Student: The target is an HTH asnC-type domain-containing protein from Pseudomonadota: MDEYDRKILSVLSIEGRISMTALGERVGLSKTPVTARVKRLEEEGVITGYRATLSASKLGVEHIAFLEVKLSDTREKALDAFNQAVRAIPEVEACHMIAGGFDYLIKVRTSDIFAYRQVLGEQLSRLPNVASTSTYISMQSVVDTAPIDL

The starting design is a minibinder: GDDDDEEEEKKAEKIAEELLKELDEIRKENEGNGDKLYRLLFEFIYIQTFEFEFNVKLMIRNGKNDSEEIRRKIEELRRLVKQLKEFVRRQRQ

A model of the two together, with the target as the first chain:
Amino acid sequence: MDEYDRKILSVLSIEGRISMTALGERVGLSKTPVTARVKRLEEEGVITGYRATLSASKLGVEHIAFLEVKLSDTREKALDAFNQAVRAIPEVEACHMIAGGFDYLIKVRTSDIFAYRQVLGEQLSRLPNVASTSTYISMQSVVDTAPIDL
Amino acid sequence: GDDDDEEEEKKAEKIAEELLKELDEIRKENEGNGDKLYRLLFEFIYIQTFEFEFNVKLMIRNGKNDSEEIRRKIEELRRLVKQLKEFVRRQRQ
Repeated sequence: MDEYDRKILSVLSIEGRISMTALGERVGLSKTPVTARVKRLEEEGVITGYRATLSASKLGVEHIAFLEVKLSDTREKALDAFNQAVRAIPEVEACHMIAGGFDYLIKVRTSDIFAYRQVLGEQLSRLPNVASTSTYISMQSVVDTAPIDL
Repeated sequence: GDDDDEEEEKKAEKIAEELLKELDEIRKENEGNGDKLYRLLFEFIYIQTFEFEFNVKLMIRNGKNDSEEIRRKIEELRRLVKQLKEFVRRQRQ
């Protein structure tokens, strides 16, 4: 990873639809070498994909709940079962195992509080080994750059 | 035993359903209320109420029921719903 590669990644992280000619001008390379570098970065898995950034507001999915989950069993098998199950819930936008007073922090995106209630009762209820949950509603997203999946 | 846990769960579920019905009545009477504080209070109390039922079921499933904790939470939820009703009543005056 050299200075050209880092600059290419910096530009593409914001302007994913930039032409190879324009990208080359930005980083100080002609079209051919910049195209080769982008292709290599894609093949090596440094660039994992390209996607549109979406408006939660215009899509009607601005409701965000953060869910603290405490498990009754934290042995490796129980963690693996939880991890597998949580990956299957489409409303889950992020899920992190926490080193602290609870075991997982889950970000759930829905259209409103009633949709969230339905997700809690129908989807999150099927997660294995859950001892308790505590929900915190996001009243305002001050900074959030996470991608939205539809 | 198991019979006591089932009776406690059914009692908690019944009370939560009654409170959710009261909250739905408040919501219907306040359709179009754009007050930000009203919306925040309603959502907070609504979540506390339906998550209470969810957590009671988990507590009983895991053998960690605490009847006093359940009673204290029920009284808290009743107080919160009463406070929301009073908040809305004062707004109308």

How does it sit?

Tutor: All structures and binding outcomes here are computed, not measured. The binder's second helix lies across target helices and strands. Binder Y46, I47 and F50 cover a patch formed by target I113, F114, Y116, R117 and L120, while binder E51 and N55 hydrogen-bond to the strand carrying target T133 and T135. Each variant makes swaps in the incumbent, the best binder so far.

Student: Would E43D with M59L improve our hit?

Tutor: No, the prediction is a lateral change. In the second helix, the shorter acid at 43 still rests on target I113, and neither side chain at 59 holds a target contact. The starting design stays.

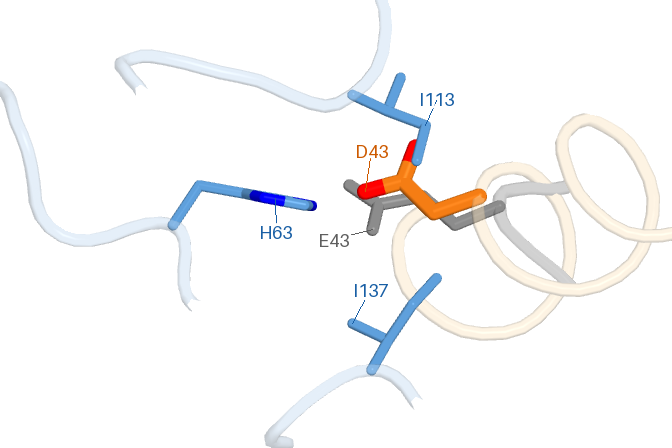
E43D near target H63, I113 and I137, with the old side chain gray, the new one orange and target residues blue. Throughout, dashed lines are the polar contacts of just the one model drawn; the discussion ignores those that don't recur across predictions.

Student: Would L40Y be preferred over the incumbent?

Tutor: Yes, it is predicted to bind better, and it becomes the incumbent. Both side chains lie against target M139, in a loop. The broader ring may cover that flexible, nonpolar methionine more fully. Binder I47 and F50 also gain contact with target R117 and G121, respectively.

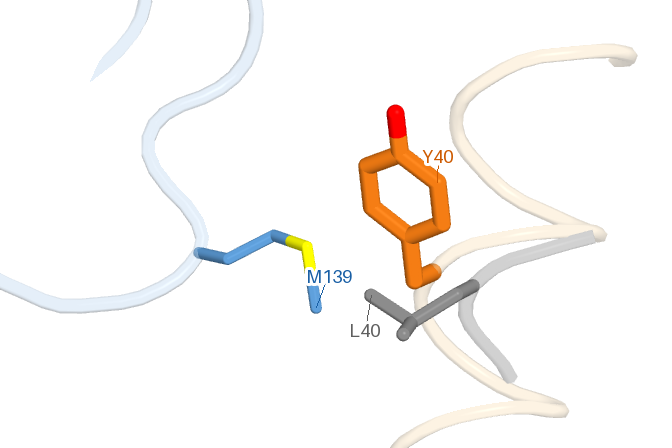
L40Y beside target M139.

Student: Might F42E be expected to bind more poorly?

Tutor: Yes, far more poorly, so it is dropped. The phenylalanine leans on target F114, whereas glutamate finds no lasting partner. A charge may be costly in this nonpolar spot, or the binder may need the ring for its own packing.

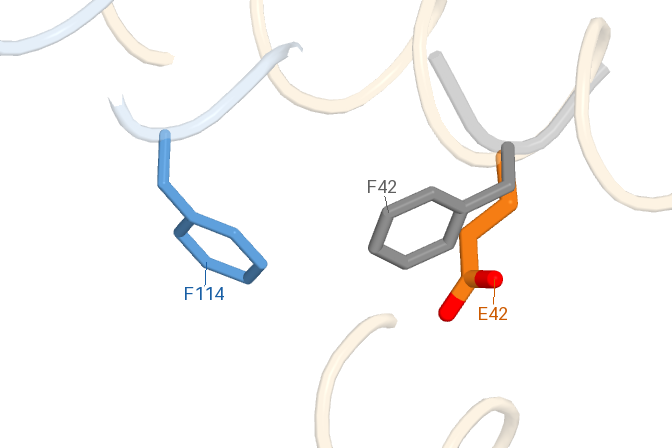
F42E beside target F114.

Student: How does E43Q with E51L stack up?

Tutor: Far behind in the predictions. Glutamine keeps touching target I113 but loses the hydrogen bond to target H63. Leucine cannot make E51's hydrogen bonds to target T133 and T135, and the binder shifts position. Losing that polar anchor is a plausible cause, though the swaps aren't separated.

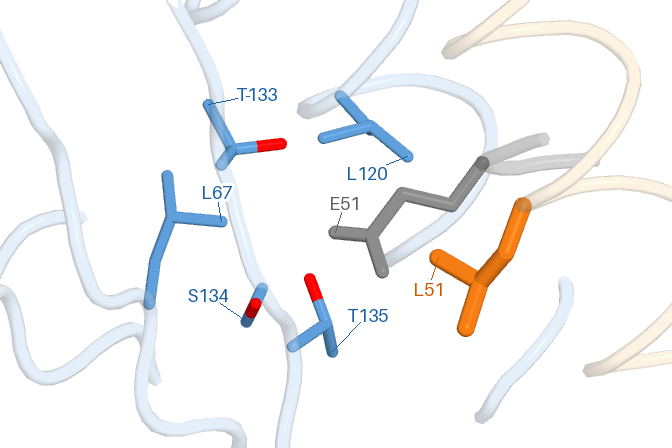
E51L among target L67, L120, T133, S134 and T135.

Student: Would adopting E43Y, Q48L and N62S be an improvement?

Tutor: No, a large predicted setback. Tyrosine touches target I113 without bonding to target H63. Positions 48 and 62 lose only faint contacts, but binder I47 comes away from target Y116 and R117. The bulk at 43 may disturb the seating, though any of the three could contribute.

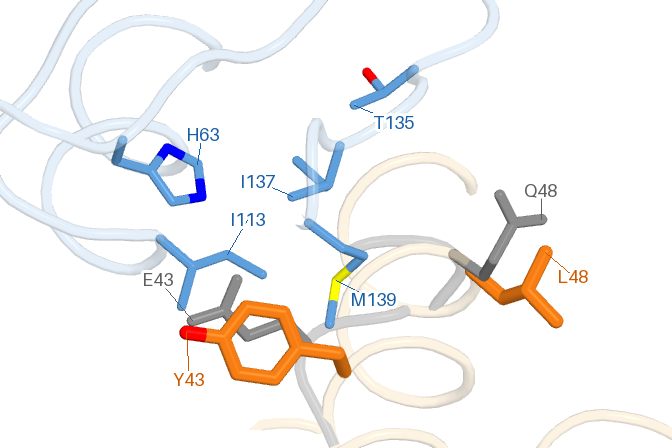
E43Y and Q48L near target H63, I113, T135, I137 and M139.

Student: Would L20E with E43D be preferred?

Tutor: Yes, better binding is predicted, and both are carried forward. In the first helix, L20 only grazes target R117, whereas glutamate forms a salt bridge with it. D43 keeps the bond to target H63 and adds contact with target I137. The charge pairing is an appealing explanation, since E43D brought no gain earlier, but that was in a different background.

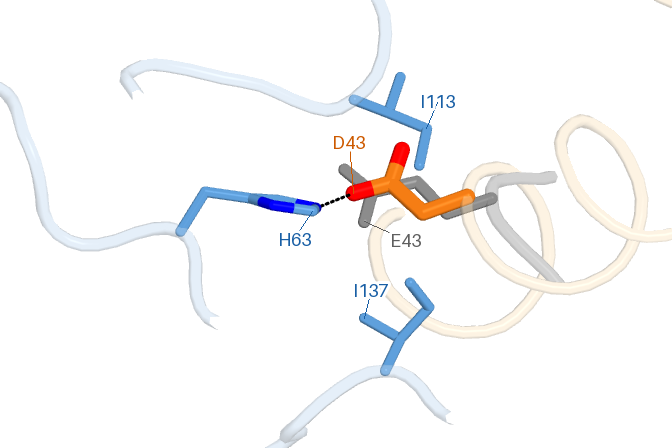
E43D with target H63, I113 and I137.

Student: Might L37M, I47N and F50E together bind more poorly?

Tutor: Yes, much poorer binding is expected, and no reliable placement emerges. In the incumbent, L37 touches target M139, I47 nestles among target I113, Y116, R117, L120, T135 and I137, and F50 covers target R117, L120 and G121. Making those two central residues polar probably undermines the hydrophobic core of the interface.

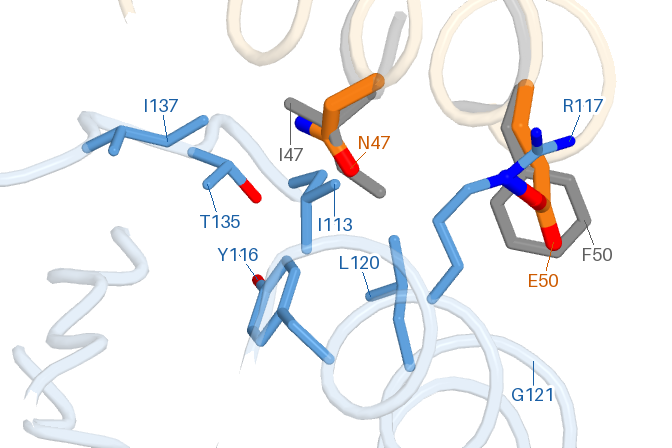
I47N and F50E with target I113, Y116, R117, L120, G121, T135 and I137.

Student: Where do F50Y and Q83E stand against the incumbent?

Tutor: Roughly level in predicted binding, so neither is kept. Tyrosine covers target R117, L120 and G121 just as phenylalanine does, suggesting the ring does the work. Position 83, in the third helix, engages the target in neither form.

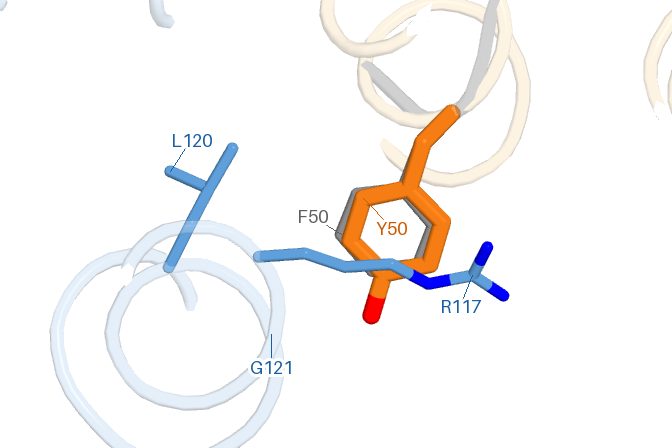
F50Y against target R117, L120 and G121.

Student: Would E20K, Y46F and Q48R improve our hit?

Tutor: No, the modelled change is lateral. Lysine gives up the salt bridge to target R117. F46 loses its hydrogen bond to that arginine but still lies against it and target I113 and F114. R48 keeps a bond to the backbone of target T135 and adds one to target S134. Gains may offset losses, but neither bond to the arginine looks indispensable.

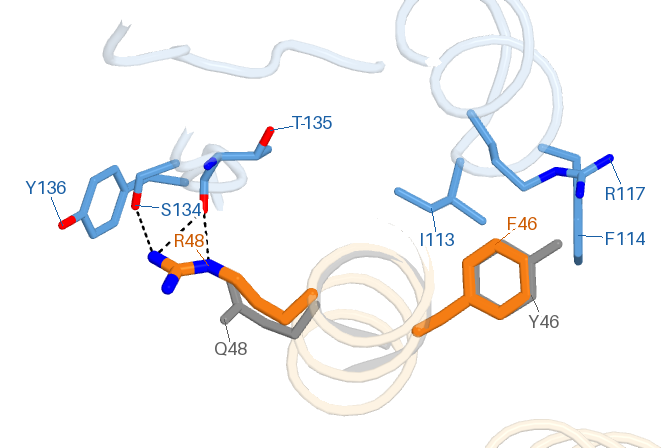
Y46F and Q48R near target I113, F114, R117, S134, T135 and Y136.

Student: Would F42Y with F44L be preferred?

Tutor: No, neither it nor the incumbent is predicted to bind better. Leucine at 44 preserves the contact with target I137. F42 now only brushes target F114, and tyrosine makes no stable contact. That hints that F42E suffered from its charge or missing ring more than from losing this contact.

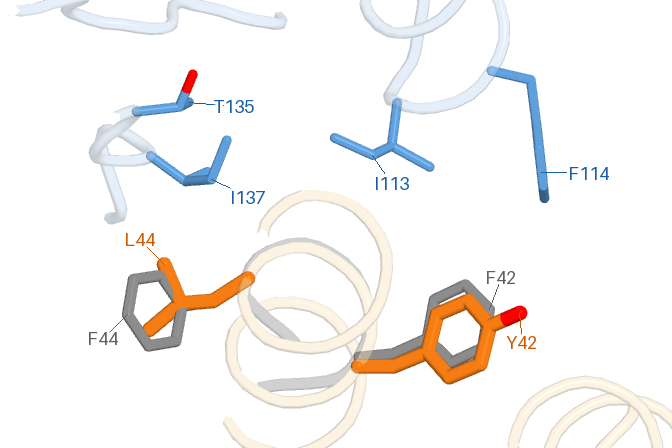
F44L and F42Y near target I113, F114, T135 and I137.

Student: Might E20W with L58R bind more poorly?

Tutor: Yes, poorer binding is expected. Tryptophan lies against target R117 in place of the salt bridge. R58 keeps target A131 and bonds to the backbone of target S125, but loses leucine's contact with target V130. Since the E20K variant held level without the bridge, I suspect the charge at 58 or the bulk at 20.

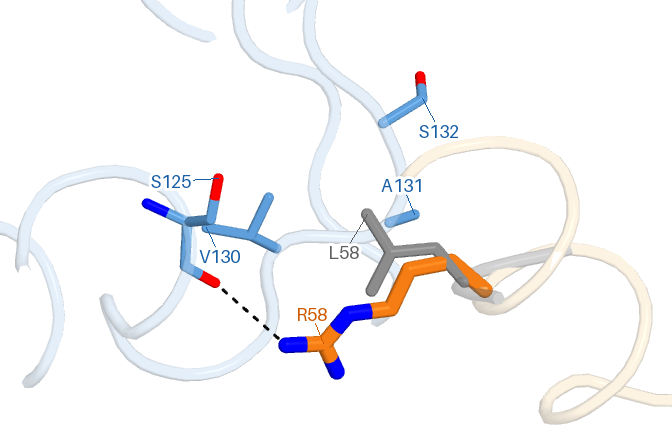
L58R among target S125, V130, A131 and S132.

Student: How do D4E, I45V and F54V stack up together?

Tutor: Ahead in the predictions, and all three enter the incumbent. Positions 4 and 45 have no regular target partner before or after. F54 rests on target S125 and T133, while valine just skims the serine, and binder D43 loses its bond to target H63. The contacts don't explain the gain. Perhaps a smaller residue suits that polar surface, but no swap can be credited alone.

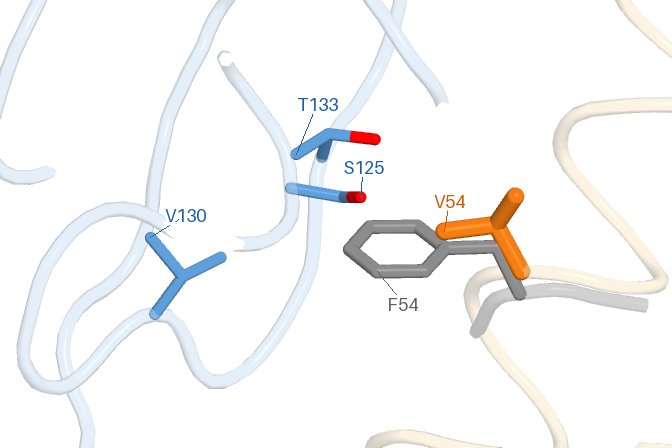
F54V near target S125, V130 and T133.

Student: Would N55D be an improvement?

Tutor: No, a predicted setback. Asparagine sits against target S132 and hydrogen-bonds to the backbone of target T133, whereas aspartate hardly reaches either. Binder E51 also loses its bond to the backbone of target S134. Aspartate lacks the amide hydrogens that can donate to a backbone carbonyl, which probably matters along this strand.

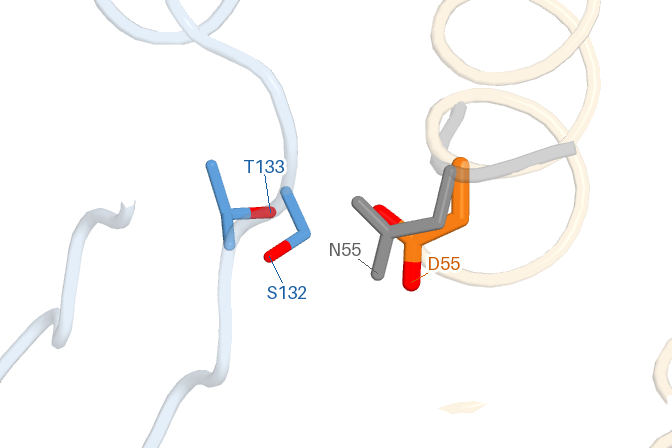
N55D beside target S132 and T133.

Student: Would R39K, F50Y and F87L be preferred?

Tutor: No, the predictions favor neither side. Tyrosine again takes over phenylalanine's contacts with target R117, L120 and G121. Positions 39 and 87 make no persistent target contact either way.

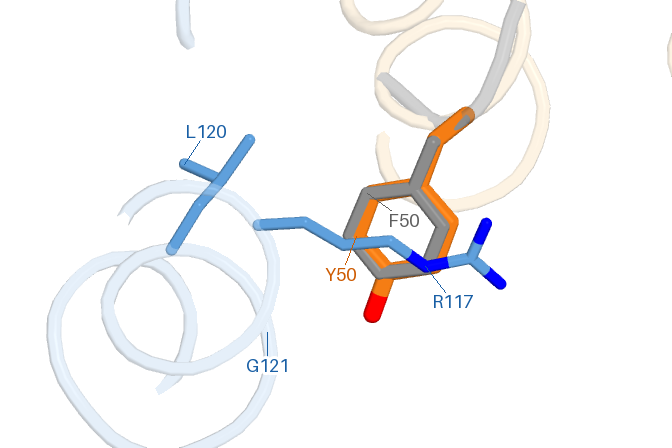
F50Y with target R117, L120 and G121.

Student: Might Q91L be expected to bind more poorly?

Tutor: No, predicted binding is similar, and the incumbent stays. Near the end of the third helix, neither glutamine nor leucine engages the target, so the added hydrophobicity presumably has nothing to work on.

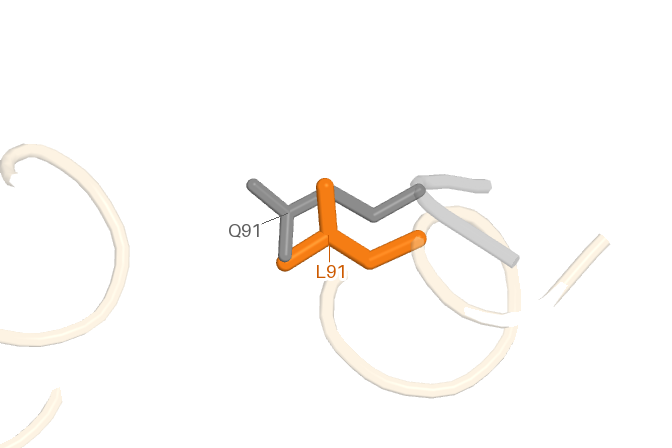
Q91L, with no target residue close enough to draw.

Student: How does the variant with E25K, G34M and F50Y compare?

Tutor: Roughly level, as modelled. Position 25 in the first helix and position 34 in a loop remain out of steady contact. Y50 meets the usual target R117, L120 and G121, so its hydroxyl seems tolerated but of no evident use.

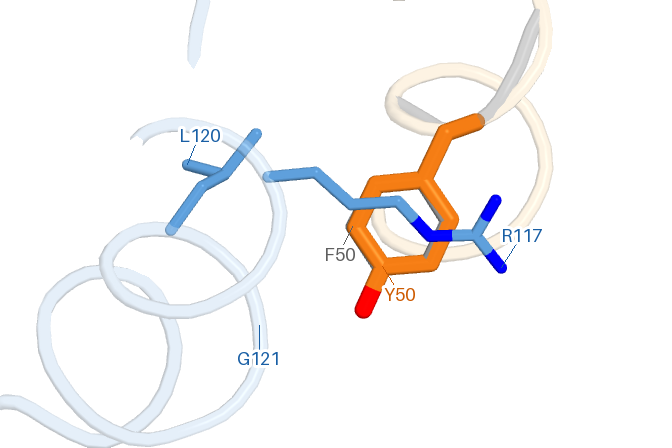
F50Y over target R117, L120 and G121.

Student: Would switching to Y46V improve our hit?

Tutor: No, it is a computed setback. Tyrosine spans target I113, F114 and R117 and hydrogen-bonds to the arginine, while valine scarcely reaches them. The Y46F variant held level without that bond, so the ring's coverage is probably the greater loss.

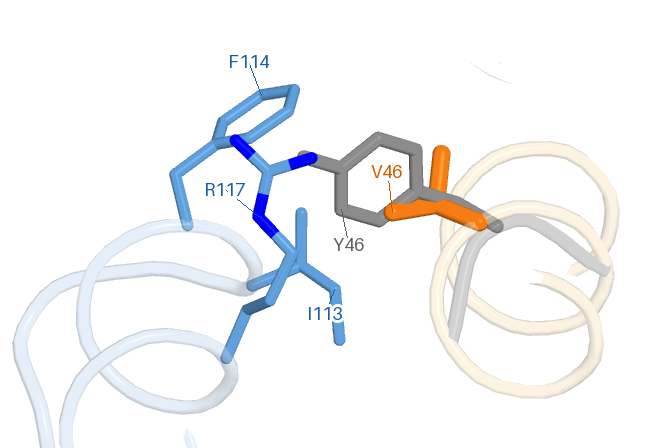
Y46V near target I113, F114 and R117.

Student: Would Y46V with I47H be preferred?

Tutor: No, the incumbent is predicted to bind far better, and the variant finds no dependable position on the target. Y46V alone costs less, which implicates I47H, at least in this pairing. A flat, polar histidine probably fits badly where isoleucine fills the space between target I113, L120 and I137.

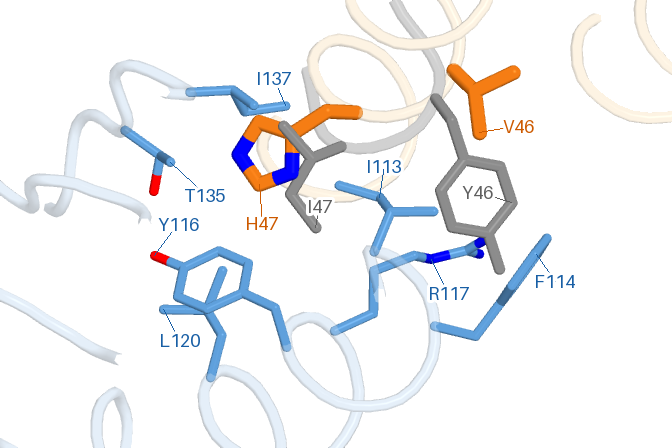
I47H and Y46V with target I113, F114, Y116, R117, L120, T135 and I137.

Student: Which design is best overall?

Tutor: The one carrying D4E, L20E, L40Y, E43D, I45V and F54V. It is predicted to bind far better than the start, with a confidently modelled interface.

Its sequence is: GDDEDEEEEKKAEKIAEELEKELDEIRKENEGNGDKLYRYLFDFVYIQTFEFEVNVKLMIRNGKNDSEEIRRKIEELRRLVKQLKEFVRRQRQ

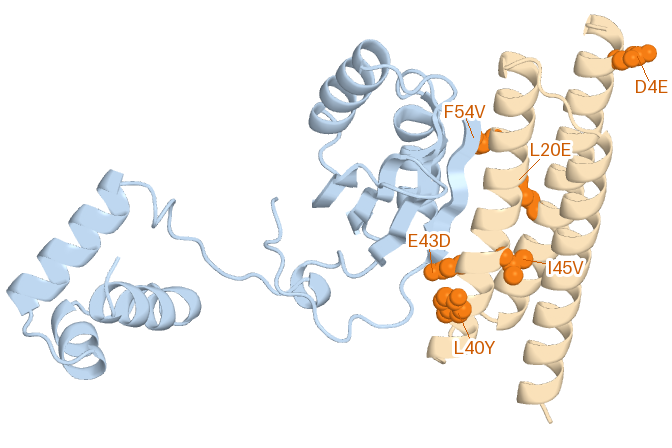
The whole final complex, with the target pale blue, the binder pale orange and side chains that differ from the start as orange spheres.

Student: So what does this target want from a binder?

Tutor: The predictions favor a hydrophobic center bordered by hydrogen bonds. The center is isoleucine at binder position 47, flanked by aromatic rings at 46 and 50, over the patch around target I113, F114, R117 and L120. Phenylalanine or tyrosine appears to serve at either flank. Along the target strand from S132 to T135, they favor binder E51 and N55, with leucine at 58 by target A131.

At the edges, they favor tyrosine at binder 40 against target M139 and a ring at 42. Less certain are an acid at 43, glutamate at 20 facing target R117, and valine at 54.

They argue against charge at 42, a small residue at 46, aspartate at 55 and, on evidence from combined swaps, polar residues at 47, glutamate at 50 or leucine at 51. The third-helix swaps offer no predicted gain.